The starting design is an 81-residue minibinder that sits against helices, loops and a short strand of its target, a VOC family protein from Actinomycetota. All structures and binding outcomes here are computed, not measured.

Target sequence: MSRLKDVCFDCADPWTLATWWAPVLDYGMRPHTAEDLAELRAQGLEGPQADPSVALDPIEGSGPTIWFNLVPEAKTVKNRVHLDVFGDVAELEEHGATVLHVLPDWTVMSDPEGNEFCVFARRSAS

Starting design: MRKYYLKVNGKIAEATEEENKEIDELMNEYPDELEDYEEQRKAFEEEFKKEGIDAKIYLLNLPKEAFILLLEIARRLAKEQ

The binder's two strands bring Tyr5 and Ile12 against the target's helical residues Pro23 and His95. Binder Lys7, Lys56 and Tyr58 gather around target Asp26, while binder Arg41 reaches target Ile59. From the binder's loops, Arg2 meets target Trp15 and Gln49, and Leu60 and Asn61 rest on target Pro31.

Consider Y5R. Is it predicted to raise, lower or preserve binding to the target?

Result: It lowers predicted binding sharply. Tyr5, on the binder's first strand, lies against target Thr19, Trp20, Pro23 and His95; with arginine, the binder cannot be placed reliably. A flexible, charged side chain probably suits this ring-rich patch poorly. The starting design remains the running best.

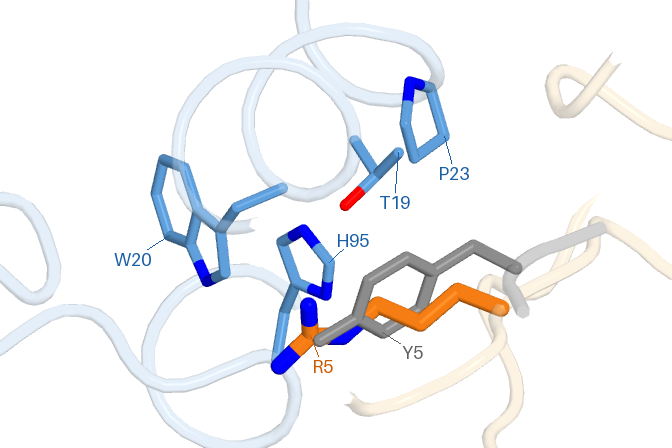
Y5R, with the old side chain gray, the new one orange, and target Thr19, Trp20, Pro23 and His95 blue. In every panel, a dashed line is a polar contact in that particular model; the description keeps to bonds found in a majority of the models.

Could you tell me whether the K7L candidate loses or gains predicted affinity relative to the running best?

Result: It loses a great deal of predicted affinity. Lys7, on the binder's first strand, forms a salt bridge with target Asp26 and a hydrogen bond to the backbone of target Pro23. Leucine can supply neither, which may be why no dependable complex emerges. Lysine stays.

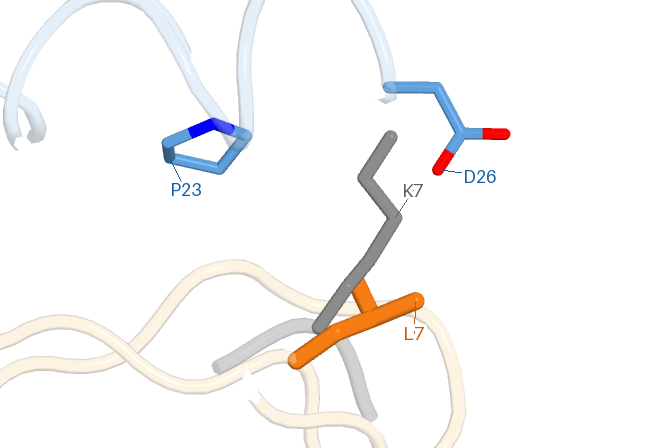
K7L beside target Pro23 and Asp26.

Which better describes the modelled N61P candidate: a stronger binder than the running best, or a weaker one?

Result: A stronger binder, as predicted, and it becomes the running best. This binder loop position touches target Pro31 before and after, so that contact does not explain the gain. Proline restricts the backbone and may hold the loop in a suitable shape.

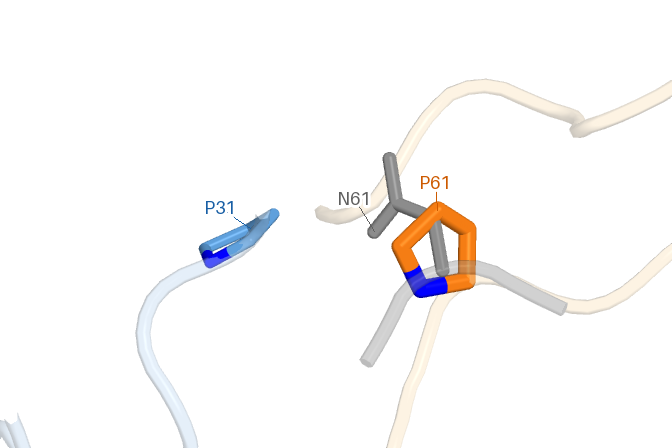
N61P beside target Pro31.

Could you advise me whether Y37W is expected to weaken or strengthen the binder's grip?

Result: Neither; the predicted grip is essentially unchanged. Tyr37, in the binder's second helix, rests on target Pro31 in the running best, and tryptophan does likewise, its larger ring finding no new partner. Elsewhere, binder Arg2 loses its hydrogen bond to target Gln49. The edit is not kept.

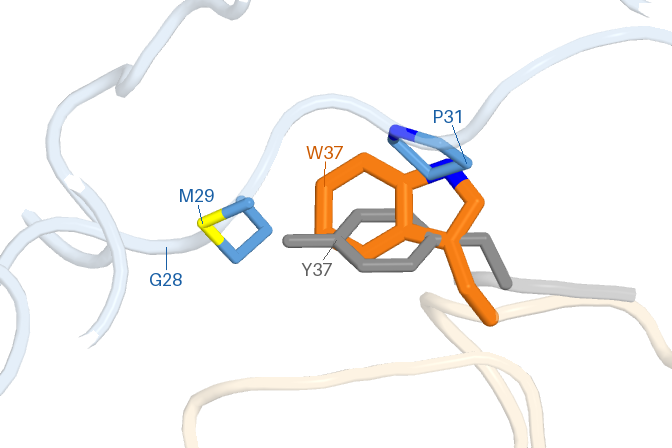
Y37W with target Gly28, Met29 and Pro31.

Consider I12T. Does it raise, lower or preserve computed binding?

Result: It lowers computed binding greatly and is dropped. Ile12, on the binder's second strand, nestles among target Pro23, Val24, Glu91 and His95, with its backbone hydrogen-bonded to Glu91. The threonine candidate has no trustworthy placement. Threonine is similarly branched but smaller and polar, suggesting that this spot needs nonpolar bulk.

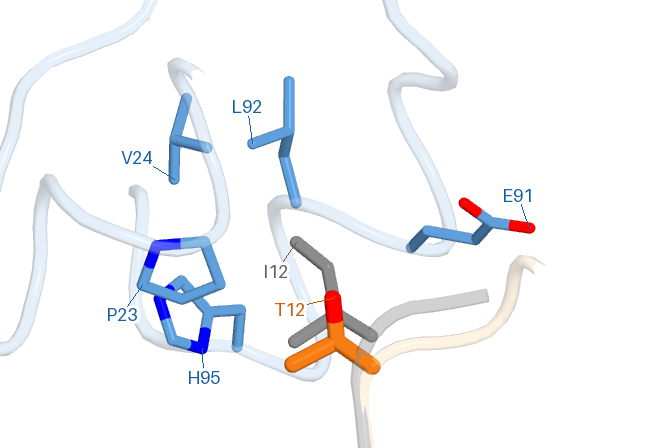
I12T among target Pro23, Val24, Glu91, Leu92 and His95.

Would the Y37I candidate be expected to lose or gain affinity relative to the running best?

Result: Neither gain nor loss is predicted. Isoleucine keeps the second helix in contact with target Pro31, so an aromatic ring seems unnecessary here. The hydrogen bond from binder Arg2 to target Gln49 again disappears without evident cost. The binder retains Tyr37.

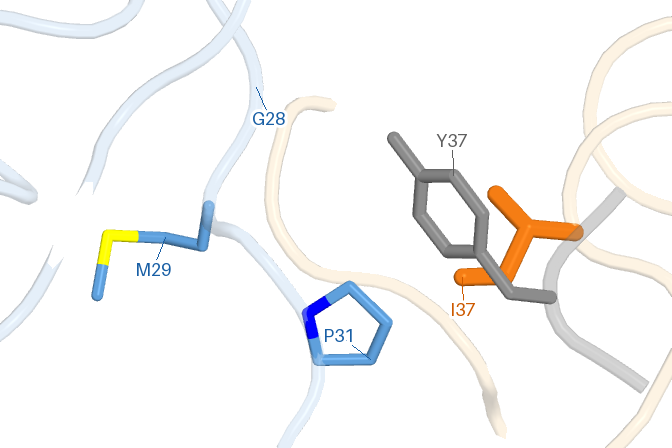
Y37I with target Gly28, Met29 and Pro31.

Is the R2L candidate predicted to be a stronger binder than the running best, or a weaker one?

Result: Neither; it is predicted to bind equivalently. In this binder loop, leucine lies against target Trp15 and Gln49 as arginine does, but gives up the hydrogen bond to Gln49. That bond appears dispensable when the packing is maintained. Arginine stays.

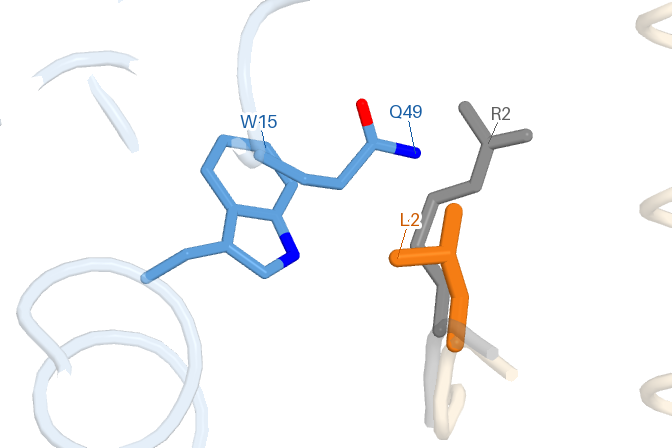
R2L beside target Trp15 and Gln49.

Does Y5F weaken or strengthen the binder's modelled grip on the target?

Result: Neither; the modelled grip is about the same, and tyrosine stays. In the running best, binder Tyr5 contacts target Thr19, Pro23 and His95, and phenylalanine preserves them all. The ring, rather than its hydroxyl, seems to do the work.

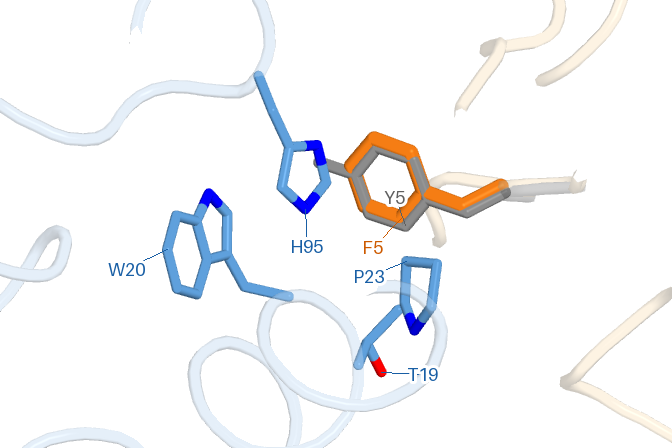
Y5F with target Thr19, Trp20, Pro23 and His95.

Consider K11S. Is binding expected to rise, fall or hold?

Result: Predicted binding holds. Lys11, on the binder's second strand, only grazes target Glu91, as does serine. Although lysine and glutamate carry opposite charges, they form no salt bridge here, so there is probably little to lose. The running best is unchanged.

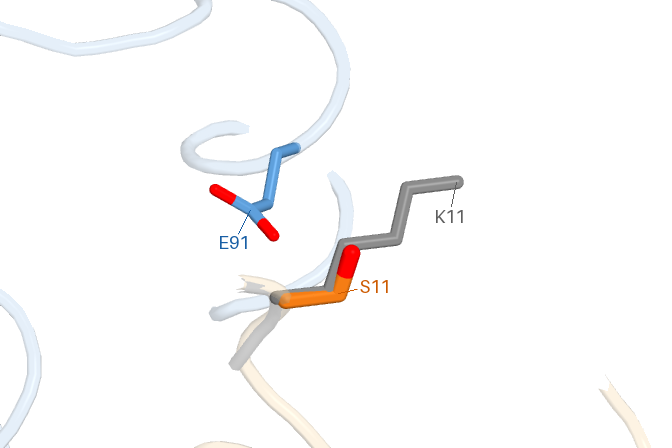
K11S near target Glu91.

Can you tell me whether the I12L candidate loses or gains computed affinity against the running best?

Result: It loses computed affinity and is set aside. Leucine still reaches target Pro23 and His95 from the second strand, but the packing against Val24 and Glu91 goes, along with the backbone hydrogen bond to Glu91. Since leucine and isoleucine are equal in size, shape apparently matters here as well as nonpolar character.

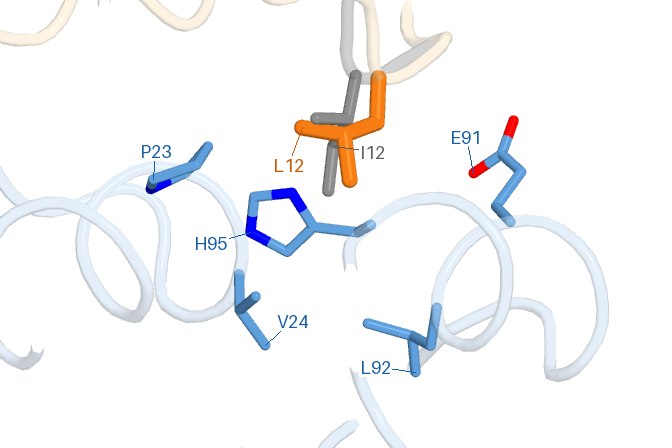
I12L among target Pro23, Val24, Glu91, Leu92 and His95.

Which better describes the Y5S candidate in prediction: stronger than the running best, or weaker?

Result: A weaker predicted binder, so tyrosine stays. Serine loses target Thr19 and only brushes Pro23 and His95. A new hydrogen bond from binder Glu14 to target His95 does not make up the difference. Together with the arginine and phenylalanine candidates, this suggests that the patch favors a broad aromatic face.

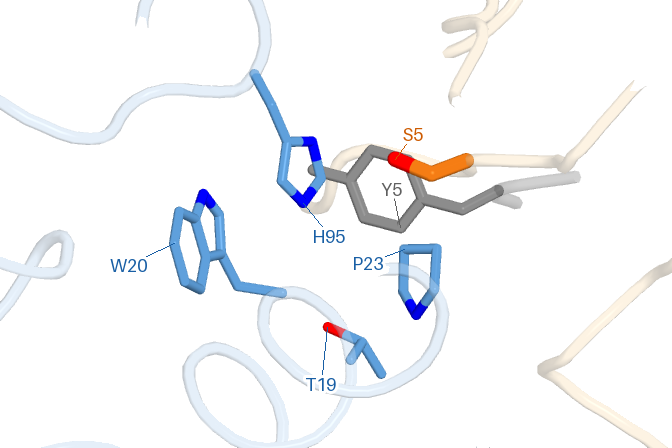
Y5S with target Thr19, Trp20, Pro23 and His95.

Could you advise me whether Y58W weakens or strengthens the predicted grip?

Result: It weakens the predicted grip severely. The binder's loop residue Tyr58 fits against target Ala22, Pro23, Asp26 and Ile59, hydrogen-bonds to Asp26, and pairs backbone to backbone with target Met29. With tryptophan, no reliable arrangement is found. The bulkier ring lacks tyrosine's hydroxyl and may also crowd the site. The edit is discarded.

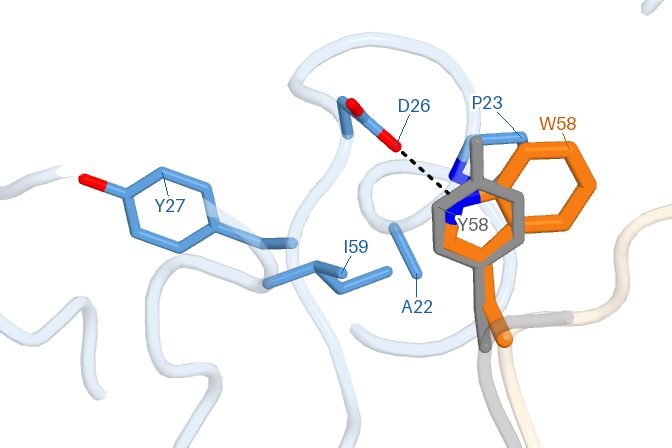
Y58W among target Ala22, Pro23, Asp26, Tyr27 and Ile59.

Consider F48L. Does it raise, lower or preserve predicted binding?

Result: It raises predicted binding and joins N61P in the running best. Neither phenylalanine nor leucine at this position in the binder's second helix has a lasting contact with the target, so contacts do not explain the gain. An adjustment of the binder's own packing is one possibility.

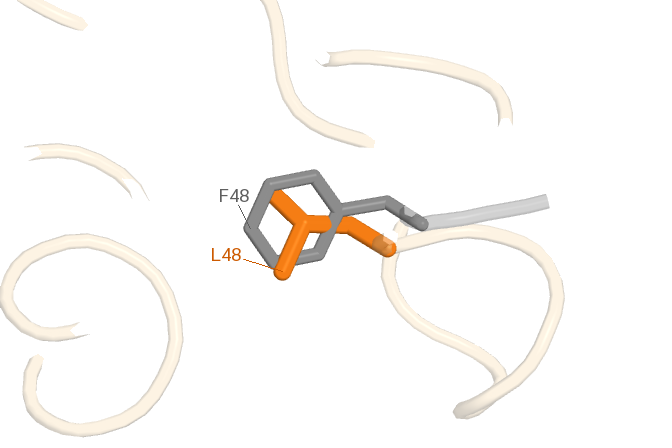
F48L, with no target residue close enough to be drawn.

Does the R41A candidate lose or gain modelled affinity relative to the running best?

Result: It loses modelled affinity. From the second helix, binder Arg41 leans on target Ile59 and donates a hydrogen bond to its backbone. Alanine makes no consistent contact, presumably because it is too short to reach that loop. Arginine is retained.

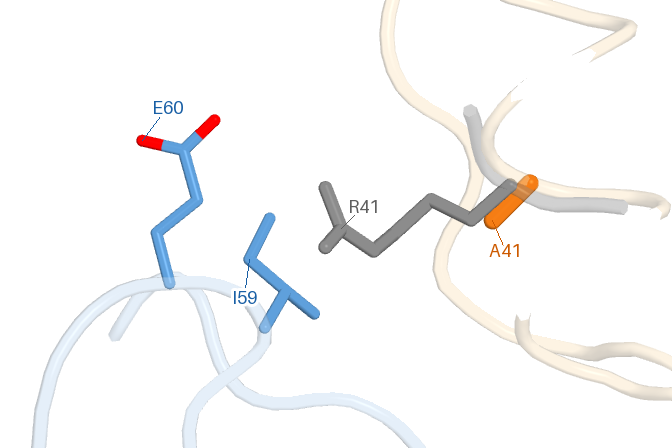
R41A near target Ile59 and Glu60.

Is the I68L candidate expected to be a stronger binder than the running best, or a weaker one?

Result: Neither; its predicted binding is equivalent. This position in the binder's third helix does not engage the target steadily with either side chain, and the fold probably tolerates so conservative a swap. The edit is not carried forward.

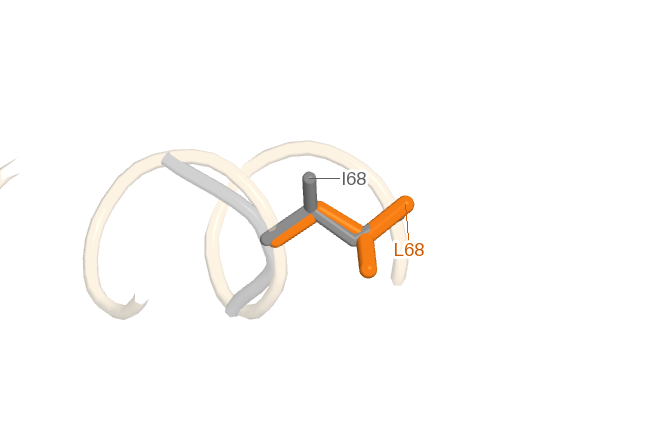
I68L, with no target residue near enough to show.

Would R41F weaken or strengthen the binder's computed grip?

Result: It weakens the computed grip greatly and is rejected. Phenylalanine cannot donate arginine's hydrogen bond, and it loses hold of target Ile59. Elsewhere, binder Tyr37 leaves target Pro31, and binder Glu45 no longer sits near the like-charged target Glu60. Binder Tyr5 gains contact with target Trp20, and binder Asp32 forms a salt bridge with the target's own Arg41. These changes suggest a shifted fit, in which bulk does not replace arginine's reach and polar tip.

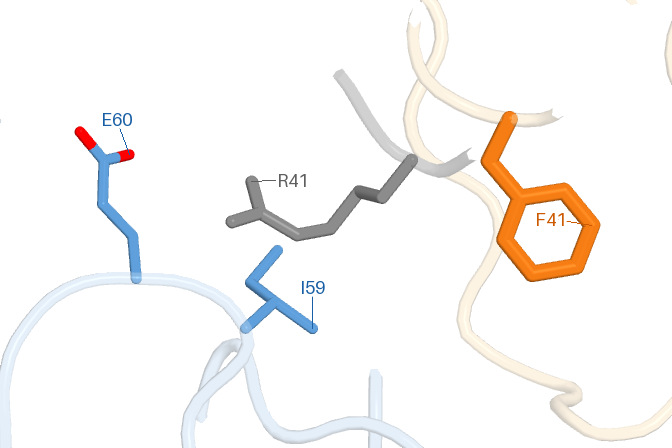
R41F near target Ile59 and Glu60.

Consider L34V. Is it predicted to raise, lower or preserve binding?

Result: It preserves predicted binding. Leu34, in a binder loop, touches target Thr33, whereas the shorter valine has no persistent contact. That touch seems to contribute little. The running best keeps leucine.

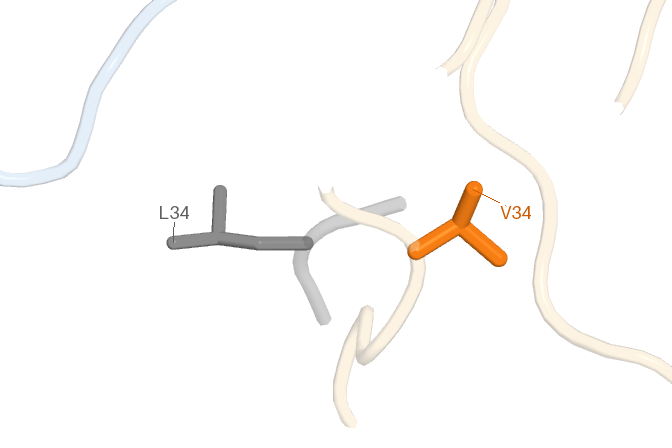
L34V, with the old binder laid onto the new pose and no target residue close enough to be drawn.

Could you tell me whether the P61N candidate loses or gains predicted affinity relative to the running best?

Result: It loses predicted affinity, so proline stays. The restored asparagine still meets target Pro31, and binder Tyr5 even picks up target Trp20, so the contacts offer no clear cause. The reversal shows that proline remains preferred with F48L present, perhaps because it steadies the loop.

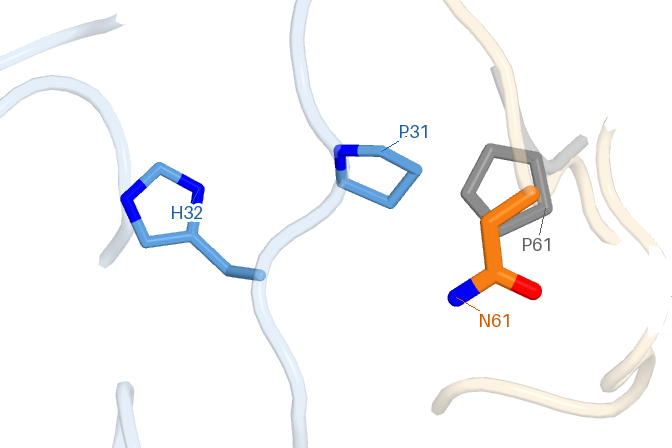
P61N beside target Pro31 and His32.

Which better describes the modelled K56E candidate: a stronger binder than the running best, or a weaker one?

Result: A far weaker one, by prediction. In the running best, the binder's loop residue Lys56 forms salt bridges with target Asp26 and Glu60 and lies along Ile59. Glutamate keeps only a glancing contact with Asp26, its negative charge probably repelled by both acids. Lysine stays.

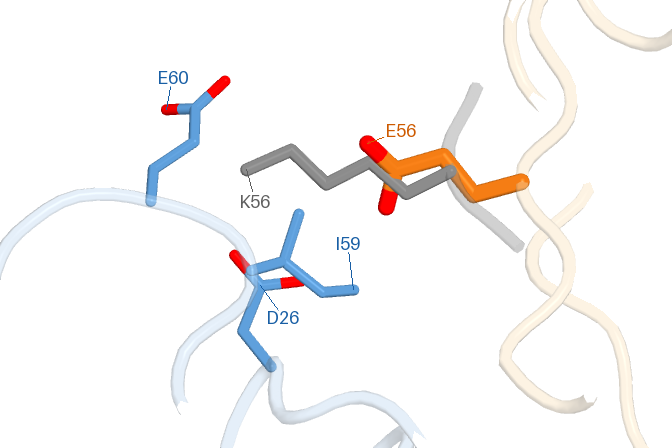
K56E with target Asp26, Ile59 and Glu60.

The best design overall is F48L+N61P. It is predicted to bind far better than the starting design, and its interface is modelled with confidence.

Final design: MRKYYLKVNGKIAEATEEENKEIDELMNEYPDELEDYEEQRKAFEEELKKEGIDAKIYLLPLPKEAFILLLEIARRLAKEQ

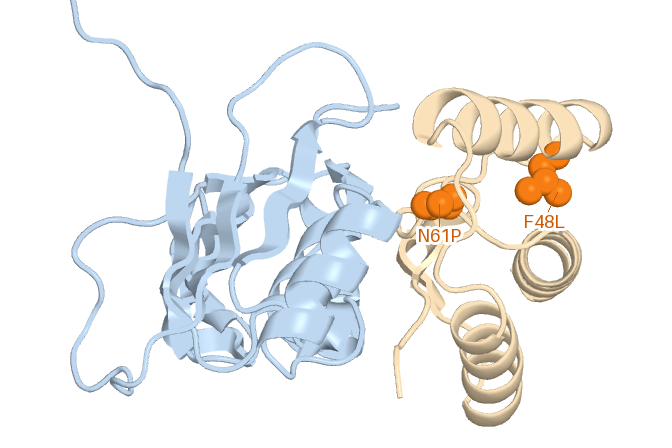
The whole final complex, with the target pale blue, the binder pale orange, and the edited side chains Leu48 and Pro61 as orange spheres.

What, then, does this target want from a binder? On the helical surface around target Pro23 and His95, the predictions favor well-fitted nonpolar side chains: tyrosine or phenylalanine at binder position 5 and isoleucine at 12. Around target Asp26, Ile59 and Glu60, they favor positive charge and hydrogen-bond donors, supplied by binder Lys7, Lys56, Arg41 and Tyr58. They also prefer proline at binder position 61 and leucine at 48, possibly through effects on the binder's own shape. Binder positions 2, 11, 34, 37 and 68 tolerate the edits tried, without gain.

The predictions argue against replacing the ring at binder position 5 with a small or charged side chain, altering the shape or polarity of Ile12, and enlarging Tyr58 to tryptophan. They likewise disfavor nonpolar replacements for binder Lys7 or Arg41, and an acid at position 56, where it would face the target's own negative charges.